# Reading a minibinder interface on an Mrr N-terminal domain-containing protein

The binder covers a patch of a Bacteroidota Mrr N-terminal domain-containing protein where two helices, a short loop, a bit of strand and the C-terminal tail come together. The patch mixes nonpolar side chains with asparagines, glutamates and exposed backbone.

Target sequence: MPLSENQLVVPALLAMLNSPNGSILTSDLIDHISRQFTLDGQDLSPLLNRNDEKYTQIVRNLKSHKTFVKKGFAEEFEGGFRITPEGVNWLEDNGFIPED

Starting binder, 66 residues: NRKREKVERVLDRQLKQNRDHYEKELGVDVDAFRAEVLARVDAVVDDPSFTLGKTWVIIQRVLDEN

Structure prediction before any mutation:
Amino acid sequence: MPLSENQLVVPALLAMLNSPNGSILTSDLIDHISRQFTLDGQDLSPLLNRNDEKYTQIVRNLKSHKTFVKKGFAEEFEGGFRITPEGVNWLEDNGFIPED
Amino acid sequence: NRKREKVERVLDRQLKQNRDHYEKELGVDVDAFRAEVLARVDAVVDDPSFTLGKTWVIIQRVLDEN
């Protein structure tokens, strides 16, 4: 199953939530997404050398397409993203915040 | 209070996952930081308008005061 921007919304917001000050650098987000989706096997491309470029491009597209800014779930800064109170509330309201 | 329990759980996860950042890079006493955040939460958590996202505002304010 190909990885898409929509599949990254919750994982990226959770990565921000678990980062200091709710802020994650783009490079750290790419690393987090690469580890999570490679270990889970959800993005088992037969061209493994291209997975790093794929993750980088998809994460950069989150910024260029204003995915979080349009929804108000995160703010952009140079080099990264910072979750907003609205993003935290959205995660909570939809049951994405772990209870344990 | 369910809201208070959720705040504590989120805060504990944040501090556990980022302990080195708070202690080594920011010079923050994690136990004192936790106590200060929770004290401020306790002052407002019974307000019907309180949401989990307001915890993040409180965390940021306490960090800015360091």

The binder's first helix runs along target residues L17 to P20 and also reaches target E92 and E99. Its third helix lies against target P85, V88 and N89 and extends to the loop around target N21. All structures here are predictions, and every effect on binding is computed from them rather than measured. Each mutant is compared with the parent sequence, meaning the best design up to that point.

## The first helix and the target's loops

R9→K/Y22→N, both in the first helix, is expected to be a much weaker binder. In the parent sequence, R9 lies against target E99 and hydrogen bonds to its backbone, while Y22 grazes target P20 and N21. The mutant cannot be placed reliably on the target. Lysine keeps the charge but lacks arginine's broad hydrogen-bonding group, and asparagine gives up an aromatic ring, so either mutation could contribute.

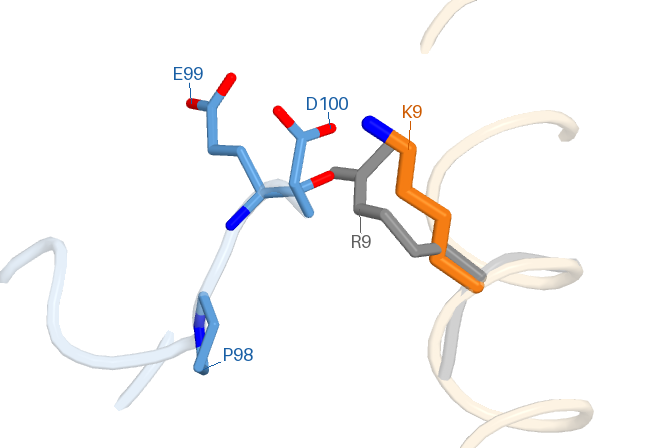
R9→K laid onto the parent's pose, with the old side chain in gray, the new one in orange and target P98, E99 and D100 in blue. These views use one predicted model apiece and draw its polar contacts as dashes; the text follows the consensus of the predictions, so the two can differ.

A much weaker binder is also predicted for N18→V/L52→Y. Binder N18, in the first helix, hydrogen bonds to the backbone of target N18 and rests on target S19 and P20. Binder L52, in the third, sits against target V88 and E92. Valine cannot make that side-chain hydrogen bond, and tyrosine may be too bulky for the leucine's place, but the mutant has no dependable docked structure and the two effects cannot be separated.

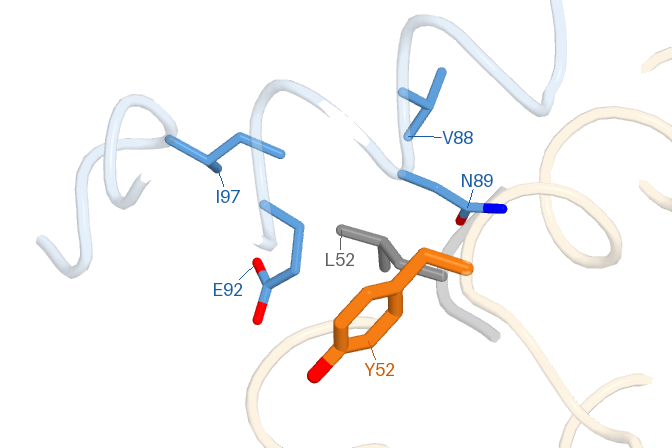
L52→Y overlaid on the parent's pose, beside target V88, N89, E92 and I97.

D47→E leaves predicted binding about where it was. The position is in a binder loop, and neither acid keeps up any contact with the target. An extra methylene with the same charge probably matters little there.

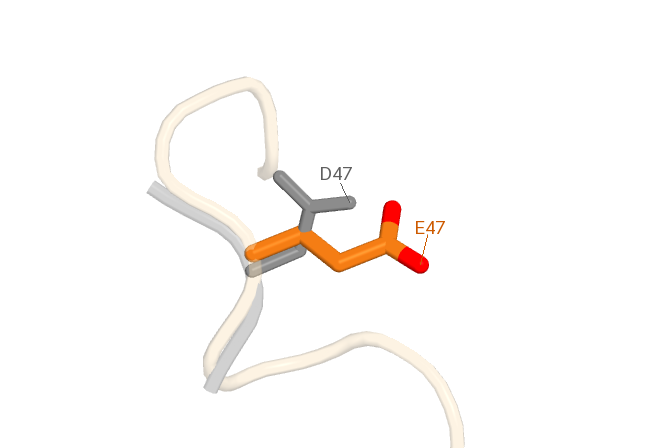
D47→E, with no target residue close enough to show.

With R13→Q, the expected strength is again similar. This first-helix arginine only skims target N18, P98 and D100, and glutamine retains a faint contact with target N18. The positive charge seems to contribute little in this parent, despite the acidic tail nearby.

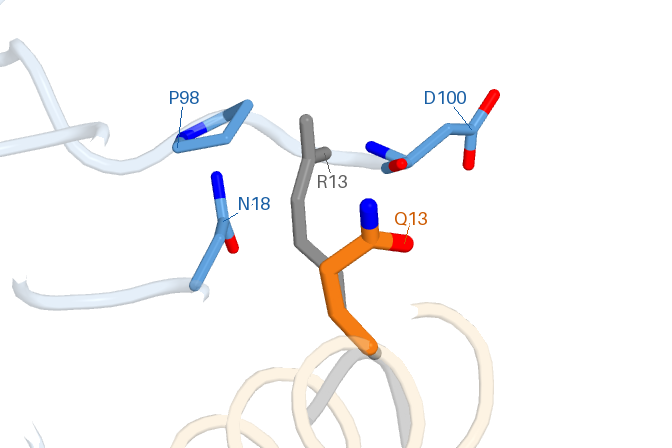
R13→Q near target N18, P98 and D100.

R9→L is predicted to bind about as well as the parent sequence. Leucine loses the hydrogen bond to the target E99 backbone and merely brushes target E99 and D100, so that bond looks dispensable. This casts some suspicion on Y22→N in the earlier pair, although leucine is not lysine and neither half of that pair is tested alone.

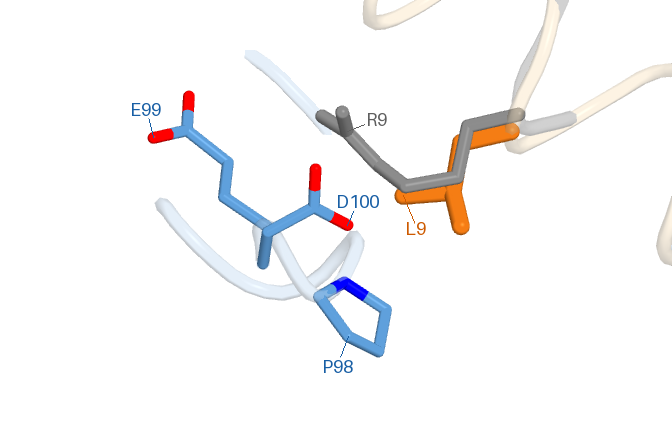
R9→L beside target P98, E99 and D100.

## The third helix and the polar rim

L63→M makes no appreciable difference to modelled binding. Both side chains sit on the third helix at the fringe of the interface, just within reach of target N21. Swapping one medium-sized nonpolar residue for another preserves that marginal contact.

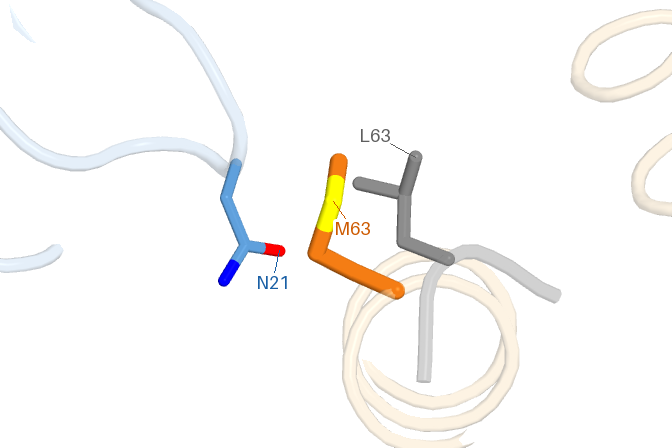
L63→M next to target N21.

Q60→E, also in the third helix, is expected to be neither stronger nor weaker. Glutamine hydrogen bonds to target N21, whereas glutamate makes only glancing contact with target N21 and R82. Elsewhere, binder R13 settles against target N18. Either the exposed hydrogen bond is worth little, as is common where water competes, or the new contacts offset its loss.

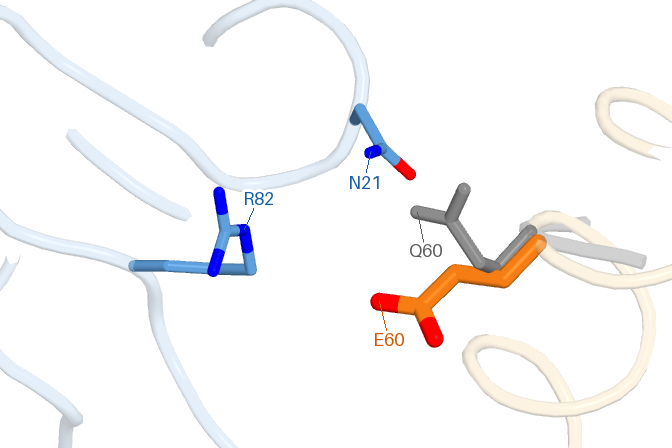
Q60→E with target N21 and R82.

G53→H gives what is expected to be a far weaker binder. Binder G53, near the start of the third helix, hydrogen bonds through its backbone to target N89. Having no side chain lets glycine come very close to a neighboring surface, and a histidine ring probably will not fit. That remains an inference, since the mutant has no convincing bound arrangement.

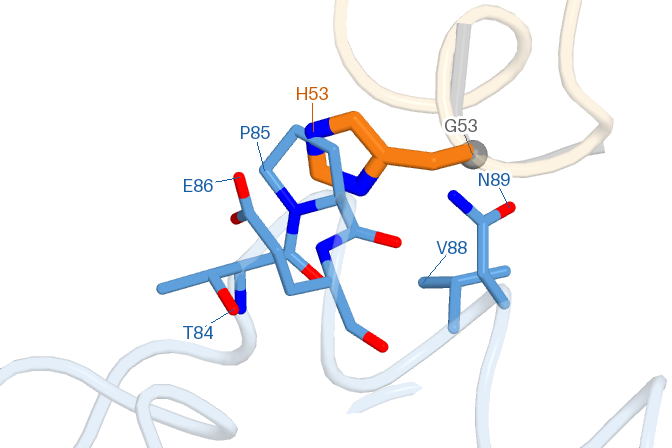
G53→H superimposed on the parent's pose, with target T84, P85, E86, V88 and N89.

For R13→K/H21→N in the first helix, the prediction is a weaker binder. The parent's R13 is peripheral, but its H21 lies against target P20, and the mutant's position on the target is uncertain. Because glutamine is tolerated at binder position 13, loss of the histidine ring against proline is the likelier cause, though the pair does not prove it. The starting design remains the parent sequence.

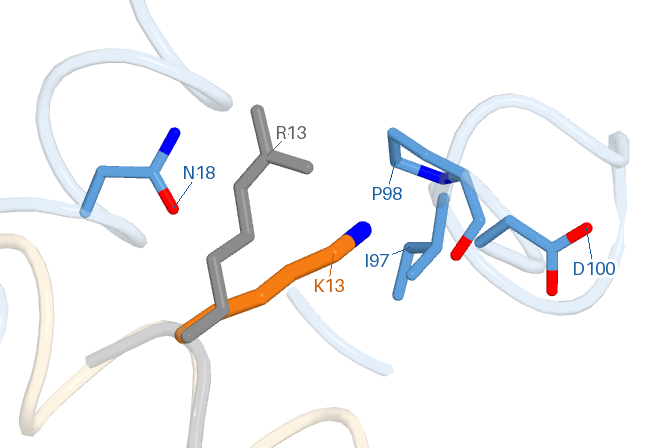
R13→K laid onto the parent's pose, near target N18, I97, P98 and D100.

## The nonpolar patch and the scaffold behind it

V10→F is expected to be a much stronger binder, and it becomes the parent sequence. Valine at this first-helix position hardly reaches target I97, while phenylalanine packs against target L17, V88 and I97. The larger ring plausibly buries nonpolar surface that valine leaves uncovered. Other contacts adjust too: binder L52 shifts from target V88 to I97 and gains a backbone hydrogen bond to target E92, and binder Q60 bonds to the backbone of target P20.

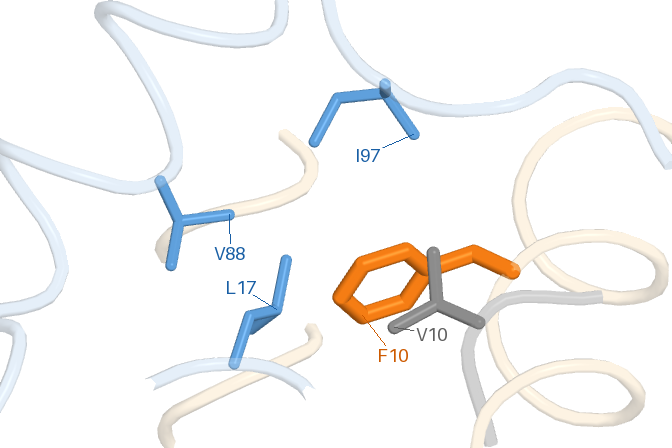
V10→F among target L17, V88 and I97.

On this new parent, L52→A weakens predicted binding sharply. Leucine lies against target E92 and I97, with its backbone bonded to E92, and the alanine mutant cannot be docked with confidence. Alanine has the same backbone groups and suits a helix well, so the missing side-chain packing is the likely problem.

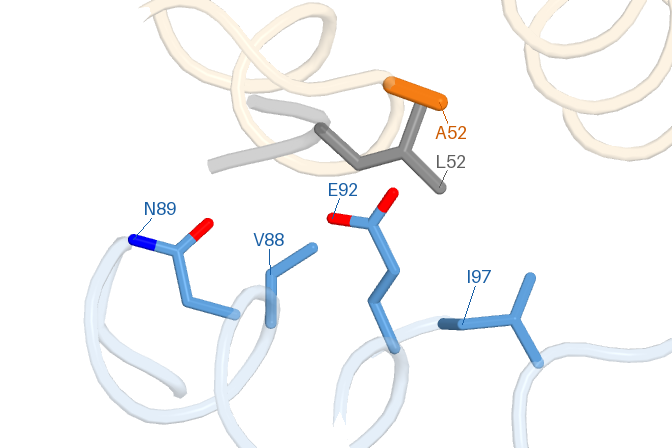
L52→A overlaid on the parent's pose, with target V88, N89, E92 and I97.

A stronger binder is expected from L15→I, which is carried forward alongside V10→F. Neither residue at this first-helix position has a persistent target contact. The mutant even loses the packing of binder N18 on target S19 and of binder L63 on target P20. The contacts do not explain the gain.

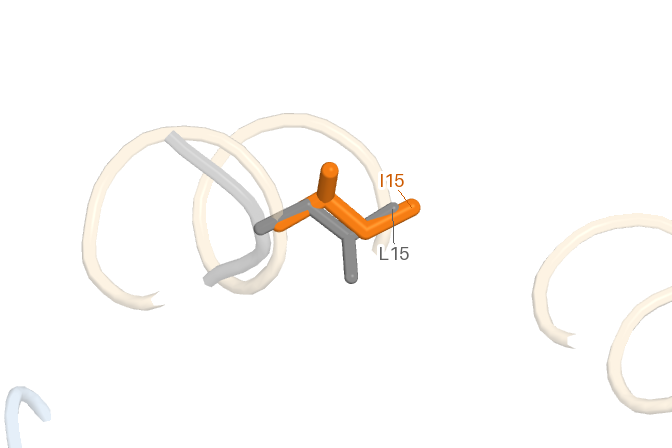
L15→I, with no target residue within drawing distance.

V7→S comes out level with the parent sequence in predicted strength. Neither valine nor serine engages the target from this spot on the first helix, which probably explains the tolerance. Binder W56 picks up a contact with target P85, without evident benefit.

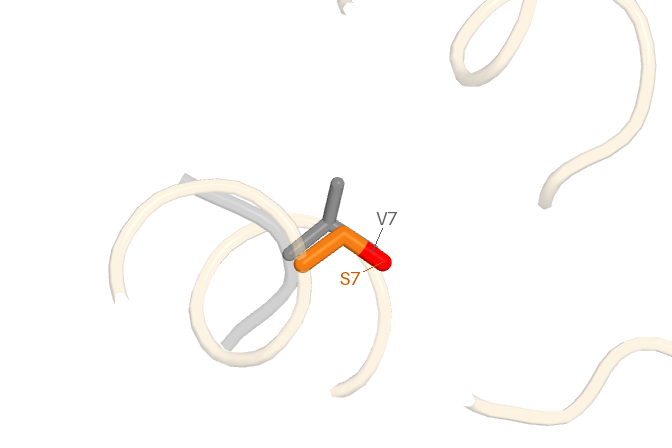
V7→S, with no target residue near enough to appear.

D47→E, now on the parent carrying F10 and I15, is once more expected to bind about equally well. The loop residue still makes no lasting contact with the target in either form, and aspartate stays.

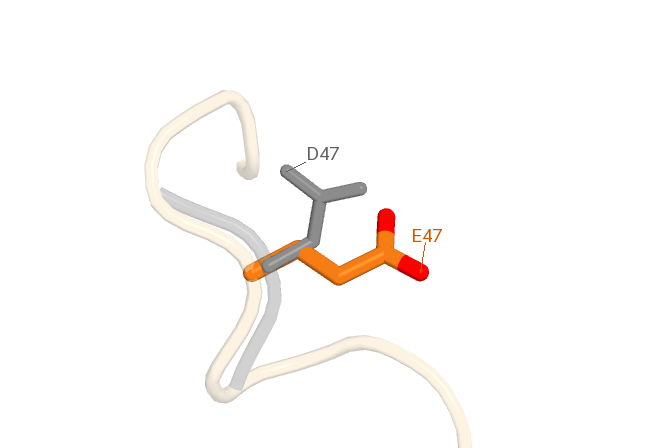
D47→E in the updated parent, with no target residue close enough to show.

F10→Y is expected to be a much weaker binder. In the current parent, F10 contacts target L17 and I97, and tyrosine keeps only L17. Binder W56 is disturbed as well, losing target L17, N21 and G22 while gaining P85. The only chemical addition is a hydroxyl, which needs room and is costly to bury without a partner. Together with the valine result, this suggests that the site favors a large, wholly nonpolar side chain.

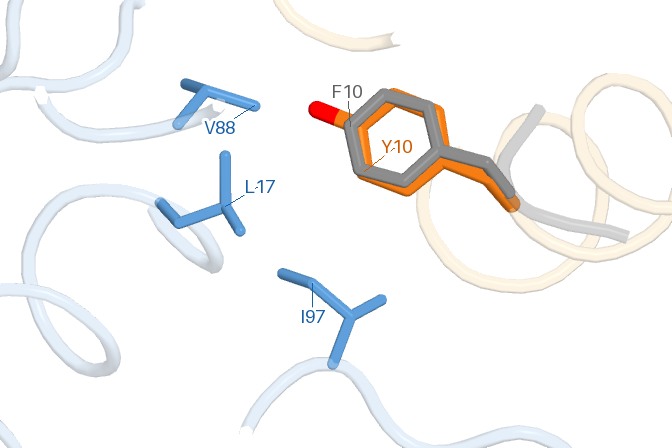
F10→Y beside target L17, V88 and I97.

## Around target residues 17 to 22 and E92

Predicted binding holds steady with Q17→T. Both residues lean on target N18 from the first helix, so the shorter, branched threonine appears able to supply the same contact as glutamine. The mutation is not kept.

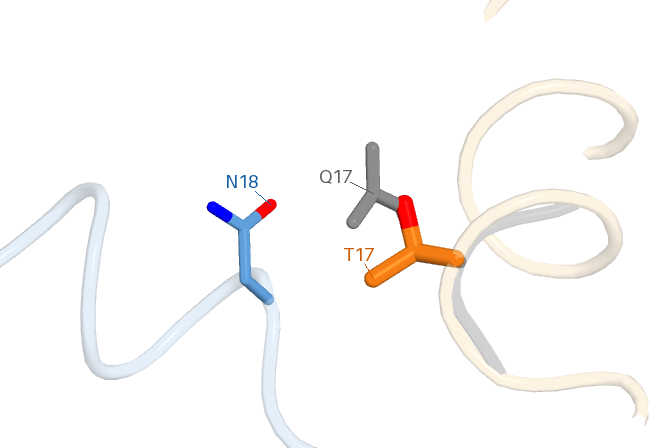
Binder Q17→T next to target N18.

W56→Q produces a large drop in expected binding strength. From the third helix, tryptophan spans target L17, N21, G22, I83 and V88, of which glutamine retains only V88. Binder F10 also loses target I97, and the hydrogen bonds from binder L52 to target E92 and from binder Q60 to target P20 disappear. The broad indole seems both to cover this surface and to hold its neighbors in position, which a small, flexible amide is poorly suited to do.

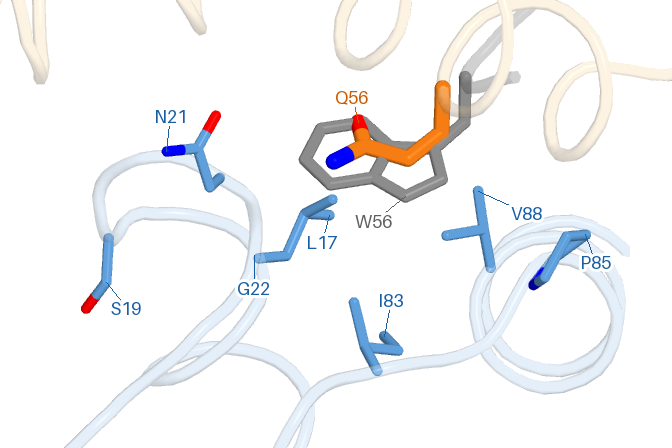
W56→Q with target L17, S19, N21, G22, I83, P85 and V88.

The N18→G mutant is predicted to be a weaker binder. Binder N18 rests on target P20 in this parent, and glycine has no stable contact to replace it. A new hydrogen bond from binder Q17 to target N18 apparently does not compensate. Glycine may also loosen the first helix by making its backbone more flexible.

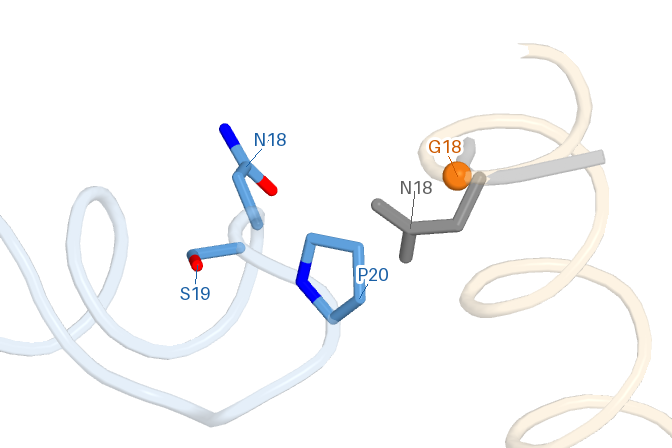
Binder N18→G facing target N18, S19 and P20.

K6→E/Q17→L, both in the first helix, is expected to be a stronger binder, and both mutations are kept. Binder K6 forms a salt bridge with target E92, so glutamate puts like charges close together, normally a penalty. However, binder K3 takes over that salt bridge. Binder L17 packs against target N18 as glutamine does, binder R13 gains a hydrogen bond to the same asparagine, and binder R9 loses a salt bridge to target E99. Leucine's nonpolar surface or the rearranged polar contacts could account for the gain. Neither mutation is tested alone, so E6 may be helpful or simply tolerated.

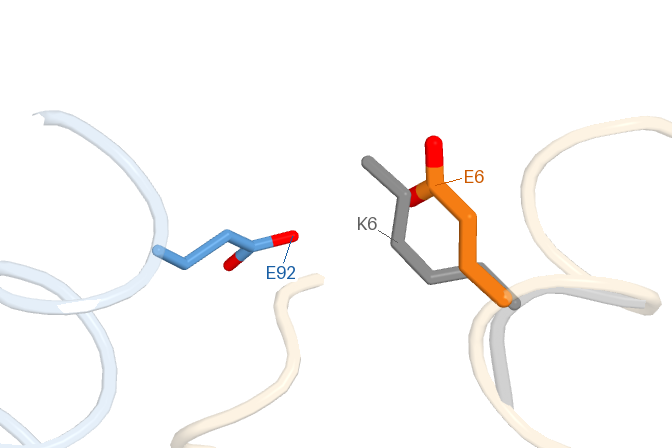
K6→E beside target E92.

## The interface as a whole

The best design overall carries K6→E/V10→F/L15→I/Q17→L. It is expected to be a much stronger binder than the start, and its interface is modelled with confidence.

Final sequence: NRKREEVERFLDRQIKLNRDHYEKELGVDVDAFRAEVLARVDAVVDDPSFTLGKTWVIIQRVLDEN

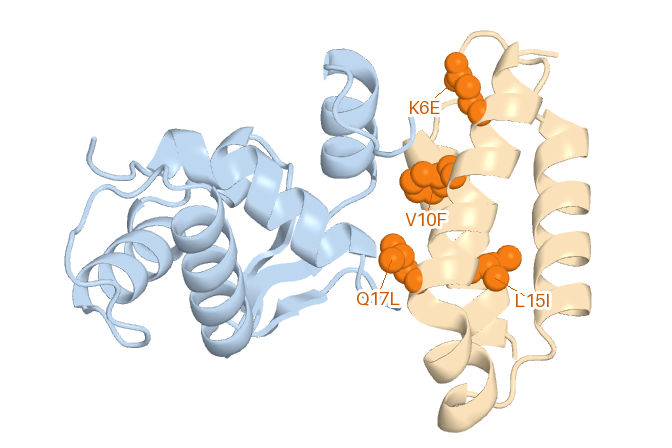
The final complex, with the target in pale blue, the binder in pale orange and the side chains that differ from the start as orange spheres.

The predictions favor a nonpolar core built from binder positions 10, 52 and 56. That means phenylalanine at 10 against target L17, V88 and I97, leucine at 52 against target E92 and I97, and tryptophan at 56 reaching from target V88 to the loop at N21 and G22. Beside this core, glycine suits binder position 53, where the backbone meets target N89. Around target P20, the predictions favor keeping binder N18 and probably H21, with weaker evidence for Y22.

They also prefer isoleucine to leucine at binder position 15, for reasons the contacts do not reveal, and favor binder E6 and L17 as a pair, with K3 available to partner target E92. Binder positions 7, 9, 13, 17, 47, 60 and 63 each accept the single mutation tried, even where a hydrogen bond is lost. The changes to avoid, as modelled, are a hydroxyl on the ring at 10, a much smaller side chain at 52, a small polar one at 56, bulk at 53 and removal of the side chain at 18.